# Recognizing a basic helical surface: an antibody Fv against an XRE family regulator

A surface rich in lysine and arginine poses a particular problem for a binder. These side chains are flexible and well hydrated, so pairing with their charges must repay the cost of holding them still and displacing water. Any nonpolar groups among them call for a close fit as well. The target here, an XRE family transcriptional regulator from Bacillota, presents such a mixture on its helices and adjoining loops.

Target sequence: MKAEYKNLYEKFGLNVVYYRKRKKLTQLQLAELADIDRSHISAIELGNVGVSFDVIFKLCEVLDIKPKDLFDFRD

Starting Fv: VH: QVELVQSGAEVKKPGESLKISCKGSGYNFLRYFLGWVRQAPGKGLEWMGEIFPFNGGAEYSPSFQGQVTISADKSISTAYLQWSSLKASDTAMYYCARYIDYDSTLDYWGQGTLVTVSS VL: DIALTQPASVSGSPGQSITISCTGTSSDGIDIDYVSWYQQHPGKAPKLMIYEASKRASGVSNRFSGSKSGNTASLTISGLQAEDEADYYCSSVDKSTNGYVFGGGTKLTVL

In silico complex, binder last:
């Protein structure tokens, strides 16, 4: 993950936080539903790790959202 | 040193508008939902709704849907609770509170804003 | 129509243990595993005491403990002290409305 993109990763992570908490899911519950580690969910939400398309599509499936929703940075 | 500082007490008449505020500091304001909680005199706590400051997404208790507006100005780390037309029954203490990021628990509370609505 | 039911009041003498219950039903969409407990002294904001049914918030005395059994969460205060006299509220997620709910509150009196 390049440092110059950190702000974009953080905004993506904020969208994951929003849609997870809107469904009243804990990080652990989301991790179990998406079949990834809770520590990986935490890193995604903080913008500390890049995210593969497979993970993006799985998160969208679990959260009942579209990929565009995770990329809405509200700028 | 997470802190939520609310605007001062208000004395209003029925039919007047009102907007009260809650300013967050000591944490990343954008990352945490803020909730609003009402407490009528001598009564219990009532959850009114919540907002995510990053995107302004707000959600309301069915009891308060259409009765108030919850908003935020992320540029000044401030959330708002607003009435277009106050009623005497809106007399209460109003708290803002922050949710923990990984759970649905309110870990830091503002000091409260007393709203008195009387003729 | 989701509710968390608490007794209206409880009382105890200094040094005793007391328990405050918070009961919901699974049909109400309440997740008893994520019940939180708040203490409120007169004229003050609520303070988080317990989260996730049994975890103490930072700075909270180990005299306060949370537990659950079936559809009931419990707050237990051991070694009761005068300063424990306050109102206590449970709360949880209401999945039926995708919101939050507080119990009606319990007034603890220390005799």
């Amino acid at each position: 993950m390049k440092a110059e993109y950190k702000n974009l990763y953080e905004k993506f992570g904020l969208n994951v936080v929003y849609y997870r908490k809107r469904k009243k899911l804990t990080q652990l519950q989301l991790a179990e539903l998406a079949d990834i580690d809770r520590s990986h969910i935490s890193a995604i939400e903080l913008g500390n790790v890049g995210v593969s398309f497979d993970v993006i599509f799985k998160l969208c499936e679990v959260l009942d959202i579209k990929p565009k929703d995770l990329f809405d940075f509200r700028d | 040193q997470v802190e939520l500082v609310q605007s001062g007490a208000e004395v209003k008449k029925p039919g007047e508008s009102l907007k009260i505020s809650c300013k967050g500091s000591g944490y990343n304001f954008l990352r945490y939902f803020l909730g609003w909680v009402r407490q009528a005199p001598g009564k219990g706590l009532e959850w009114m709704g919540e907002i995510f400051p990053f995107n302004g997404g707000a959600e309301y208790s069915p009891s308060f849907q259409g009765q108030v507006t919850i908003s935020a100005d992320k540029s000044i780390s401030t959330a708002y609770l607003q009435w277009s037309s106050l009623k005497a029954s809106d007399t209460a203490m109003y708290y803002c509170a922050r949710y923990i990021d990984y759970d649905s628990t309110l870990d830091y509370w503002g000091q409260g804003t007393l709203v008195t609505v009387s003729s | 129509d989701i509710a968390l039911t608490q007794p209206a009041s409880v009382s105890g003498s200094p040094g005793q243990s007391i328990t405050i219950s918070c009961t919901g039903t699974s049909s109400d969409g309440i997740d008893i595993d994520y019940v939180s407990w708040y203490q409120q002294h007169p004229g003050k904001a609520p303070k988080l005491m317990i989260y996730e049914a049994s975890k103490r918030a930072s700075g909270v005395s180990n005299r306060f403990s949370g537990s659950k059994s079936g559809n009931t969460a419990s707050l237990t205060i051991s070694g009761l002290q005068a300063e424990d006299e306050a109102d206590y509220y449970c709360s949880s997620v209401d999945k039926s409305t995708n919101g939050y709910v507080f119990g009606g509150g319990t007034k603890l009196t220390v005799l």

All structures and binding effects described here are computed predictions, not measurements. The prefixes H: and L: mark the binder's heavy and light chains, and residues without a prefix belong to the target. Numbering runs sequentially along each chain. Each candidate is made from, and compared with, the current lead, initially the starting Fv.

## 1. H:R31->N

In CDR-H1, H:R31 lies against L14 and L46 and hydrogen-bonds to the backbone of E45. With asparagine in its place, predicted affinity decreases.

H:N31 reaches only L14. In addition, H:F52 loses V17, and H:D101 loses its backbone hydrogen bond to R20. The shorter side chain probably leaves E45 and L46 without a partner. The lead stands.

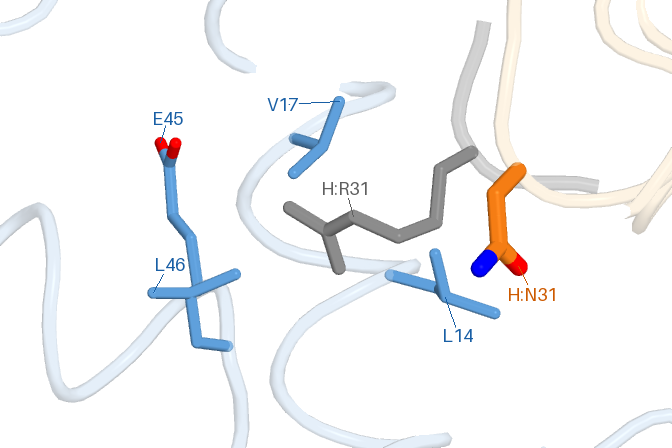
H:R31->N near L14, V17, E45 and L46, with the old side chain in gray, the new one in orange and target residues in blue. These views use one predicted model apiece and draw its polar contacts as dashes; the text goes by what most predictions agree on, which may be fewer bonds.

## 2. H:F54->Y and H:N55->P

These neighbors sit in CDR-H2, where H:F54 touches K11, L14, F73 and R74, and H:N55 rests on Y18 and R74. Together the changes bring a large predicted loss and are dropped.

H:Y54 keeps L14 and hydrogen-bonds to the R74 backbone, while H:P55 retains both partners. Elsewhere, H:F33 loses Y18, H:I100 its backbone bond to K21, and L:V93 its contact with K24. Proline's constrained backbone may shift the fit, although neither change is tested alone.

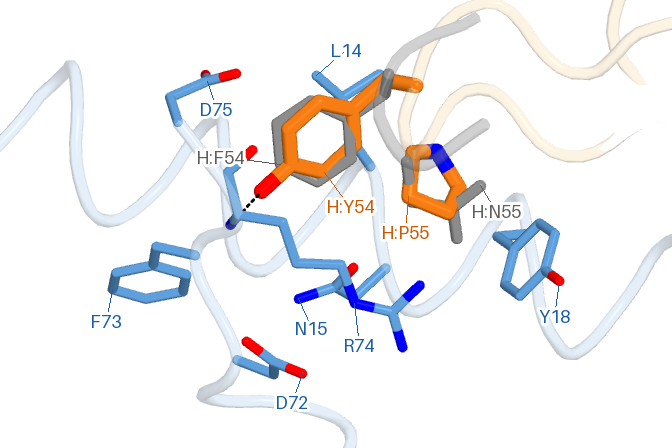
H:F54->Y and H:N55->P beside L14, Y18, F73 and R74.

## 3. H:R31->I and H:Y102->Q

Isoleucine replaces the arginine that spans L14, E45 and L46, and glutamine replaces a CDR-H3 tyrosine lying against Q27. The candidate comes out behind in the prediction and is set aside.

H:Q102 hydrogen-bonds to Q27 and R38, but H:I31 touches only L14. R74 gains a backbone hydrogen bond with H:N55 and loses contact with H:F54. The added polar contacts may be too little to repay uncovering E45 and L46.

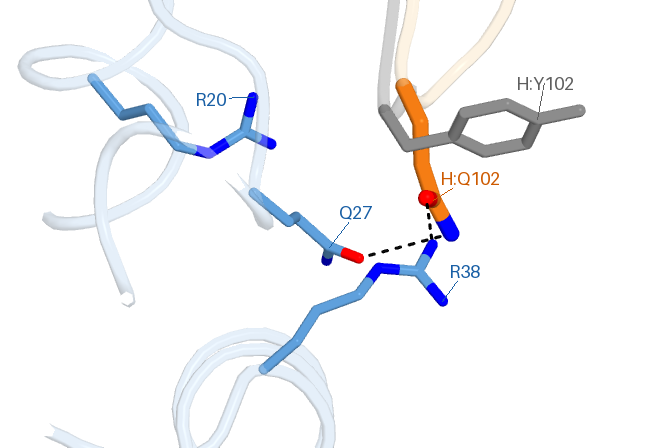
H:Y102->Q with R20, Q27 and R38.

## 4. H:R31->K and H:D101->N

Lysine preserves the charge of H:R31, which contacts L14, E45 and L46. Asparagine neutralizes H:D101 in CDR-H3, which makes a backbone hydrogen bond to R20. The predicted effect is negative, and neither change is kept.

H:K31 meets only L14, H:N101 has no lasting contact, and H:F54 loses R74, although H:E59 gains salt bridges to R22 and K24. Positive charge alone apparently cannot reproduce arginine's reach and hydrogen bonding.

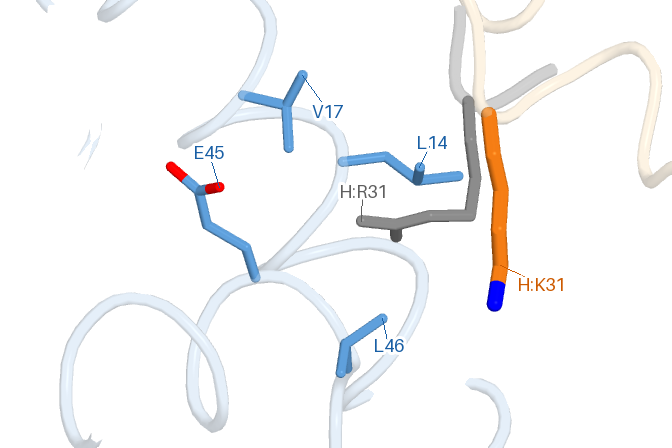
H:R31->K with L14, V17, E45 and L46.

## 5. H:R31->N, H:F52->Y and L:Y34->T

H:R31 covers L14, E45 and L46, H:F52 in CDR-H2 sits on L14, V17 and Y18, and L:Y34 in CDR-L1 touches T26. Predicted affinity decreases sharply, leaving the lead in place.

The complex cannot be modelled reliably, so there are no new contacts to explain the loss. H:R31->N is already unfavorable alone, but the shares of the other changes cannot be separated here.

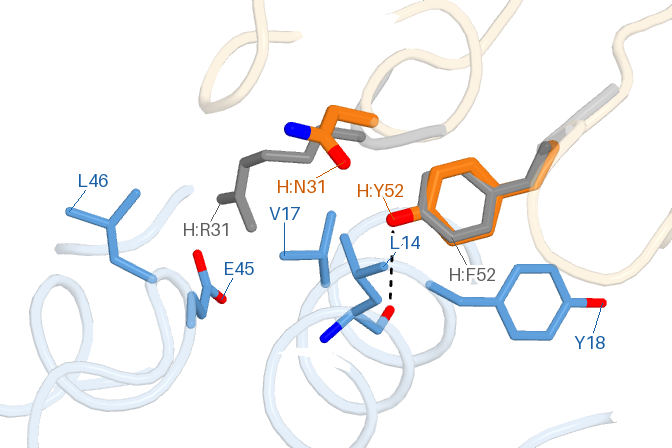
H:F52->Y and H:R31->N near L14, V17, Y18, E45 and L46.

## 6. H:F33->D, H:N55->M and L:V93->E

H:F33 in CDR-H1 lies against Y18 and K21, H:N55 against Y18 and R74, and L:V93 in CDR-L3 against K24. This candidate falls far behind in the prediction and is discarded.

H:D33 forms salt bridges with K21 and R22, and H:E50 and H:E59 also pair with R22. H:M55 and L:E93 keep their predecessors' partners. However, the H:E50 bridge to K24, the H:D103 backbone bond to K21 and the H:F54 contact with R74 disappear. One reading is that ion pairs, which are costly to desolvate, substitute poorly for the aromatic packing and bonds given up.

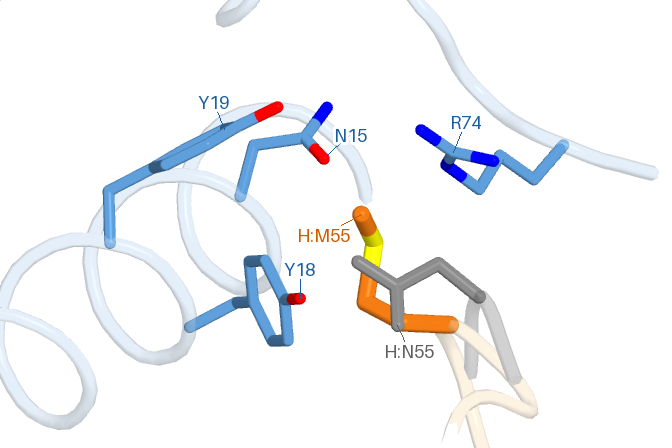
H:N55->M among N15, Y18, Y19 and R74.

## 7. H:Y102->D and L:Y100->G

Two tyrosines are replaced: H:Y102, which rests on Q27, and L:Y100 in CDR-L3, which rests on K24. Predicted affinity increases, and both changes enter the current lead.

H:D102 makes a salt bridge and a backbone hydrogen bond with R20, fits against T26 and Q27, and hydrogen-bonds to the Q27 backbone. L:G100 has no persistent contact. A compact carboxylate seems well suited to a spot offering both arginine and backbone partners, though the glycine could contribute indirectly.

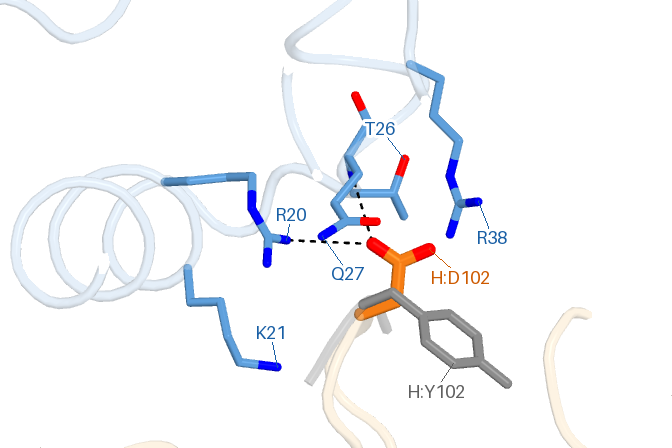
H:Y102->D with R20, K21, T26, Q27 and R38.

## 8. H:F52->W, H:N55->W and L:K95->E

Tryptophan replaces both H:F52, on L14, V17 and Y18, and H:N55, on Y18 and R74. Glutamate replaces L:K95, a CDR-L3 residue with no stable target contact. The combination is expected to reduce affinity greatly and is not adopted.

No dependable binding arrangement emerges. Two indole rings may crowd the space around Y18, but an effect of the charge reversal cannot be excluded.

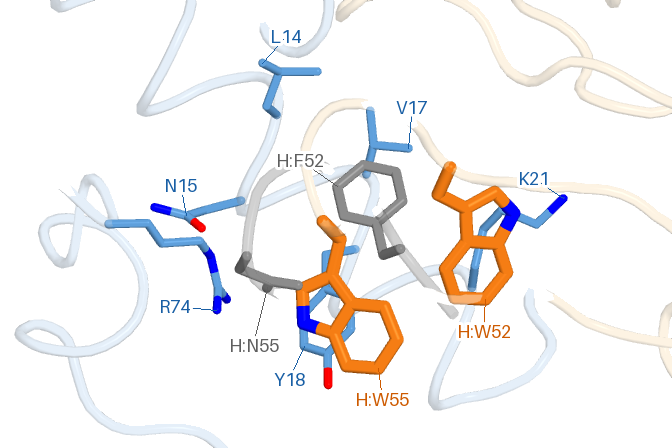
H:F52->W and H:N55->W near L14, V17, Y18 and R74.

## 9. L:N98->T

In the current lead, L:N98 of CDR-L3 lies against K24. Threonine leaves predicted affinity essentially unchanged, so asparagine stays.

L:T98 only grazes K24, and H:D101 now sits near the like charge of E45. The indifference suggests that this light-chain packing contributes little.

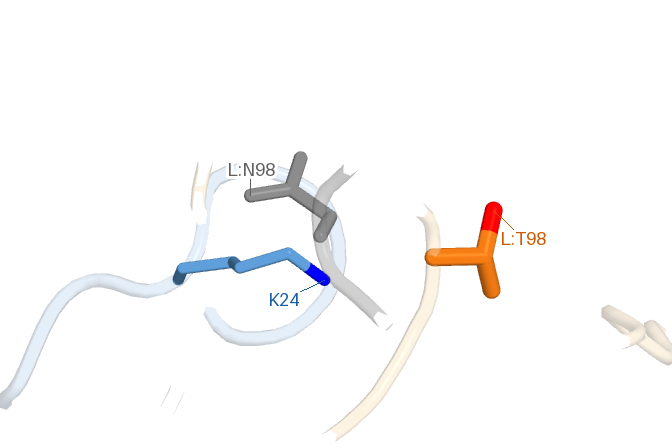
L:N98->T beside K24, with the old binder superimposed on the new pose.

## 10. H:F52->I, H:F54->Y and H:D102->F

H:F52 covers L14, V17 and Y18, H:F54 meets K11, L14, F73 and R74, and H:D102 engages R20, T26 and Q27. The predicted effect is strongly negative, and the lead is retained.

The binder's placement is too uncertain for contacts to be read. Removing the ring at H:52 and the carboxylate at H:102 plausibly weakens two separate anchors, but no single change can be blamed.

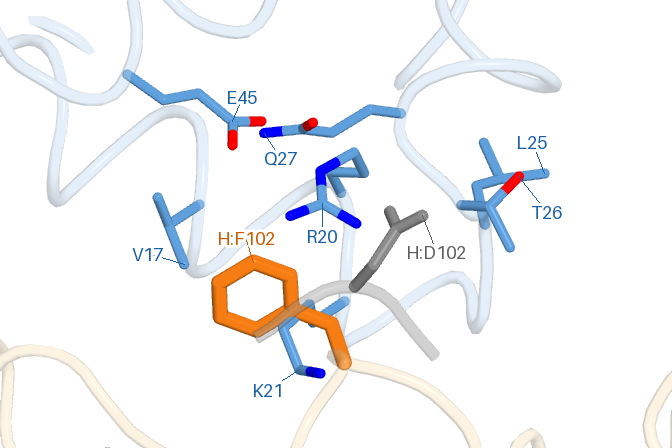
H:D102->F near R20, K21, T26 and Q27, with the variant superimposed on the earlier design's pose.

## 11. H:I100->E

H:I100 in CDR-H3 contacts the target only through a backbone hydrogen bond to K21. Glutamate yields a predicted gain and joins the current lead.

That bond persists, and L:N98 gains a backbone hydrogen bond to K24. Meanwhile H:F54 loses R74, and H:D101 loses a backbone bond to K21. These contacts do not clearly explain the gain. Longer-range attraction to the basic surface is one possibility.

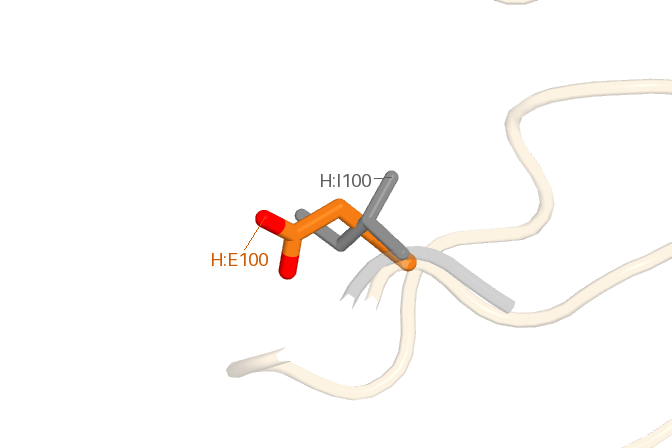
H:I100->E, with no target residue near enough to be drawn.

## 12. H:R31->A, H:F54->Y and H:D101->W

H:R31 still spans L14, E45 and L46, H:F54 touches K11, L14 and F73, and H:D101 has its backbone bond to R20. The candidate comes out ahead in the prediction, and all three changes are carried forward.

H:A31 merely brushes L14 and V17. H:W101 covers V17, E45 and L46, hydrogen-bonds to E45 and keeps the R20 bond. H:Y54 lies against K11, L14 and R74 and bonds to the R74 backbone. Framework residue H:K74 gains a hydrogen bond to the D75 backbone, as does L:D31 to Q29, while packing of H:D102 on T26 and L:N98 on K24 is lost.

Tryptophan appears to take over the patch that arginine vacates, which would explain why losing H:R31 is tolerable here, unlike in earlier candidates. The gain nevertheless belongs to the three changes jointly.

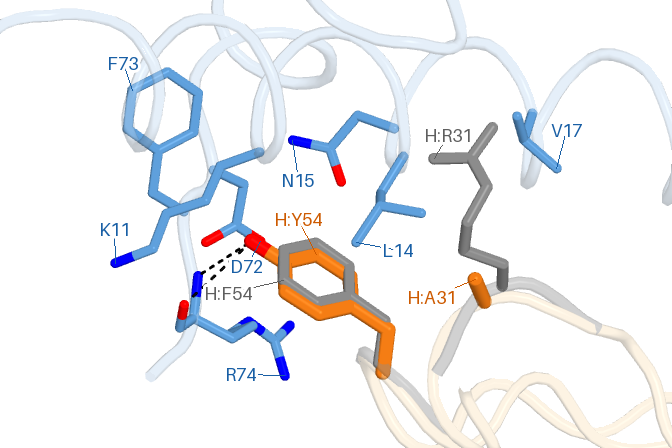
H:F54->Y and H:R31->A with K11, L14, V17, F73 and R74.

## 13. H:F52->Y

This change adds a hydroxyl to the ring that covers L14, V17 and Y18. The predicted effect is about neutral, and the lead keeps phenylalanine.

H:Y52 preserves the packing and adds a hydrogen bond to the L14 backbone. That bond may just repay the cost of taking the hydroxyl out of water.

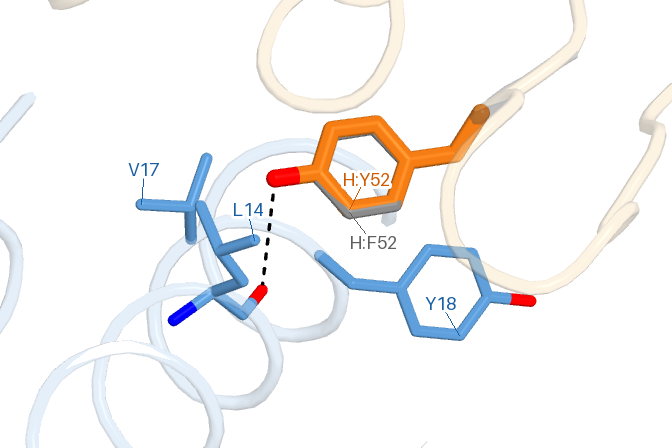
H:F52->Y against L14, V17 and Y18.

## 14. H:E50->Y

H:E50 in CDR-H2 forms a salt bridge with K24. Tyrosine is expected to reduce affinity, so glutamate remains.

H:Y50 makes only glancing contact with R22 and K24. L:D31 loses its bond to Q29 and L:N98 its contact with K23, although H:D102 regains T26. The likely cost is a well-placed ion pair exchanged for a ring with little to rest on.

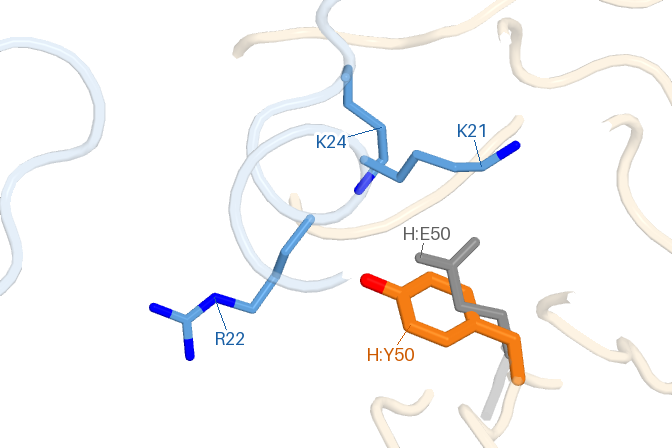
H:E50->Y near K21, R22 and K24.

## 15. H:F52->E and H:W101->D

Acids replace two aromatics: H:F52, on L14, V17 and Y18, and H:W101, which covers V17, E45 and L46 and bonds to R20 and E45. The result is a large predicted loss, and neither change is kept.

No trustworthy model of the complex is obtained. Carboxylates are probably poor partners for this largely nonpolar patch, and H:D101 may also be repelled by E45.

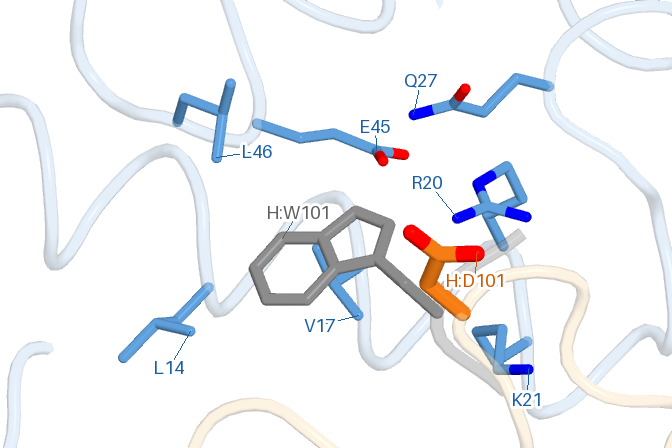
H:W101->D near V17, R20, E45 and L46, with the variant superimposed on the earlier design's pose.

## The final design and what the target favors

Candidate 12 is the best design overall, far ahead of the starting Fv in predicted affinity and with a confidently modelled interface. It carries H:R31->A, H:F54->Y, H:I100->E, H:D101->W, H:Y102->D and L:Y100->G.

Final Fv: VH: QVELVQSGAEVKKPGESLKISCKGSGYNFLAYFLGWVRQAPGKGLEWMGEIFPYNGGAEYSPSFQGQVTISADKSISTAYLQWSSLKASDTAMYYCARYEWDDSTLDYWGQGTLVTVSS VL: DIALTQPASVSGSPGQSITISCTGTSSDGIDIDYVSWYQQHPGKAPKLMIYEASKRASGVSNRFSGSKSGNTASLTISGLQAEDEADYYCSSVDKSTNGGVFGGGTKLTVL

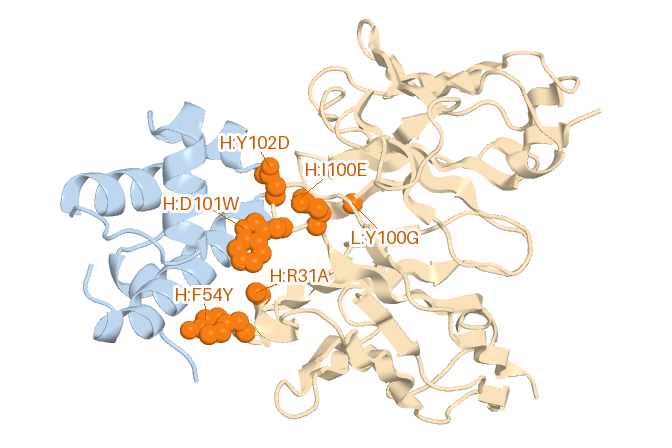
The whole final complex, with the target in pale blue, the binder in pale orange and side chains that differ from the start as orange spheres.

The predictions favor aromatic cover for the target's nonpolar groups: phenylalanine or tyrosine at H:52 over L14, V17 and Y18, and phenylalanine at H:33 against Y18, K21 and R22. They also favor a partner for E45 and L46, either arginine at H:31 or tryptophan at H:101, the latter seen together with H:A31 and H:Y54. Beside R74, H:Y54 and H:N55 combine packing with hydrogen bonds.

Acidic residues are favored at particular places: H:E50 opposite K24, H:D102 between R20 and R38, and H:E100, whose side chain has no direct partner. H:E59 pairs with R22, backbone hydrogen bonds tie CDR-H3 to R20 and K21, and the light chain adds contacts from K23 to Q29.

The predictions disfavor replacing H:R31 with nothing else to cover its patch, and giving up the salt bridge at H:50. On the evidence of combined changes only, they also argue against proline or bulky residues at H:55, tryptophan or isoleucine at H:52, and acids in place of the aromatic anchors, however basic the surrounding surface.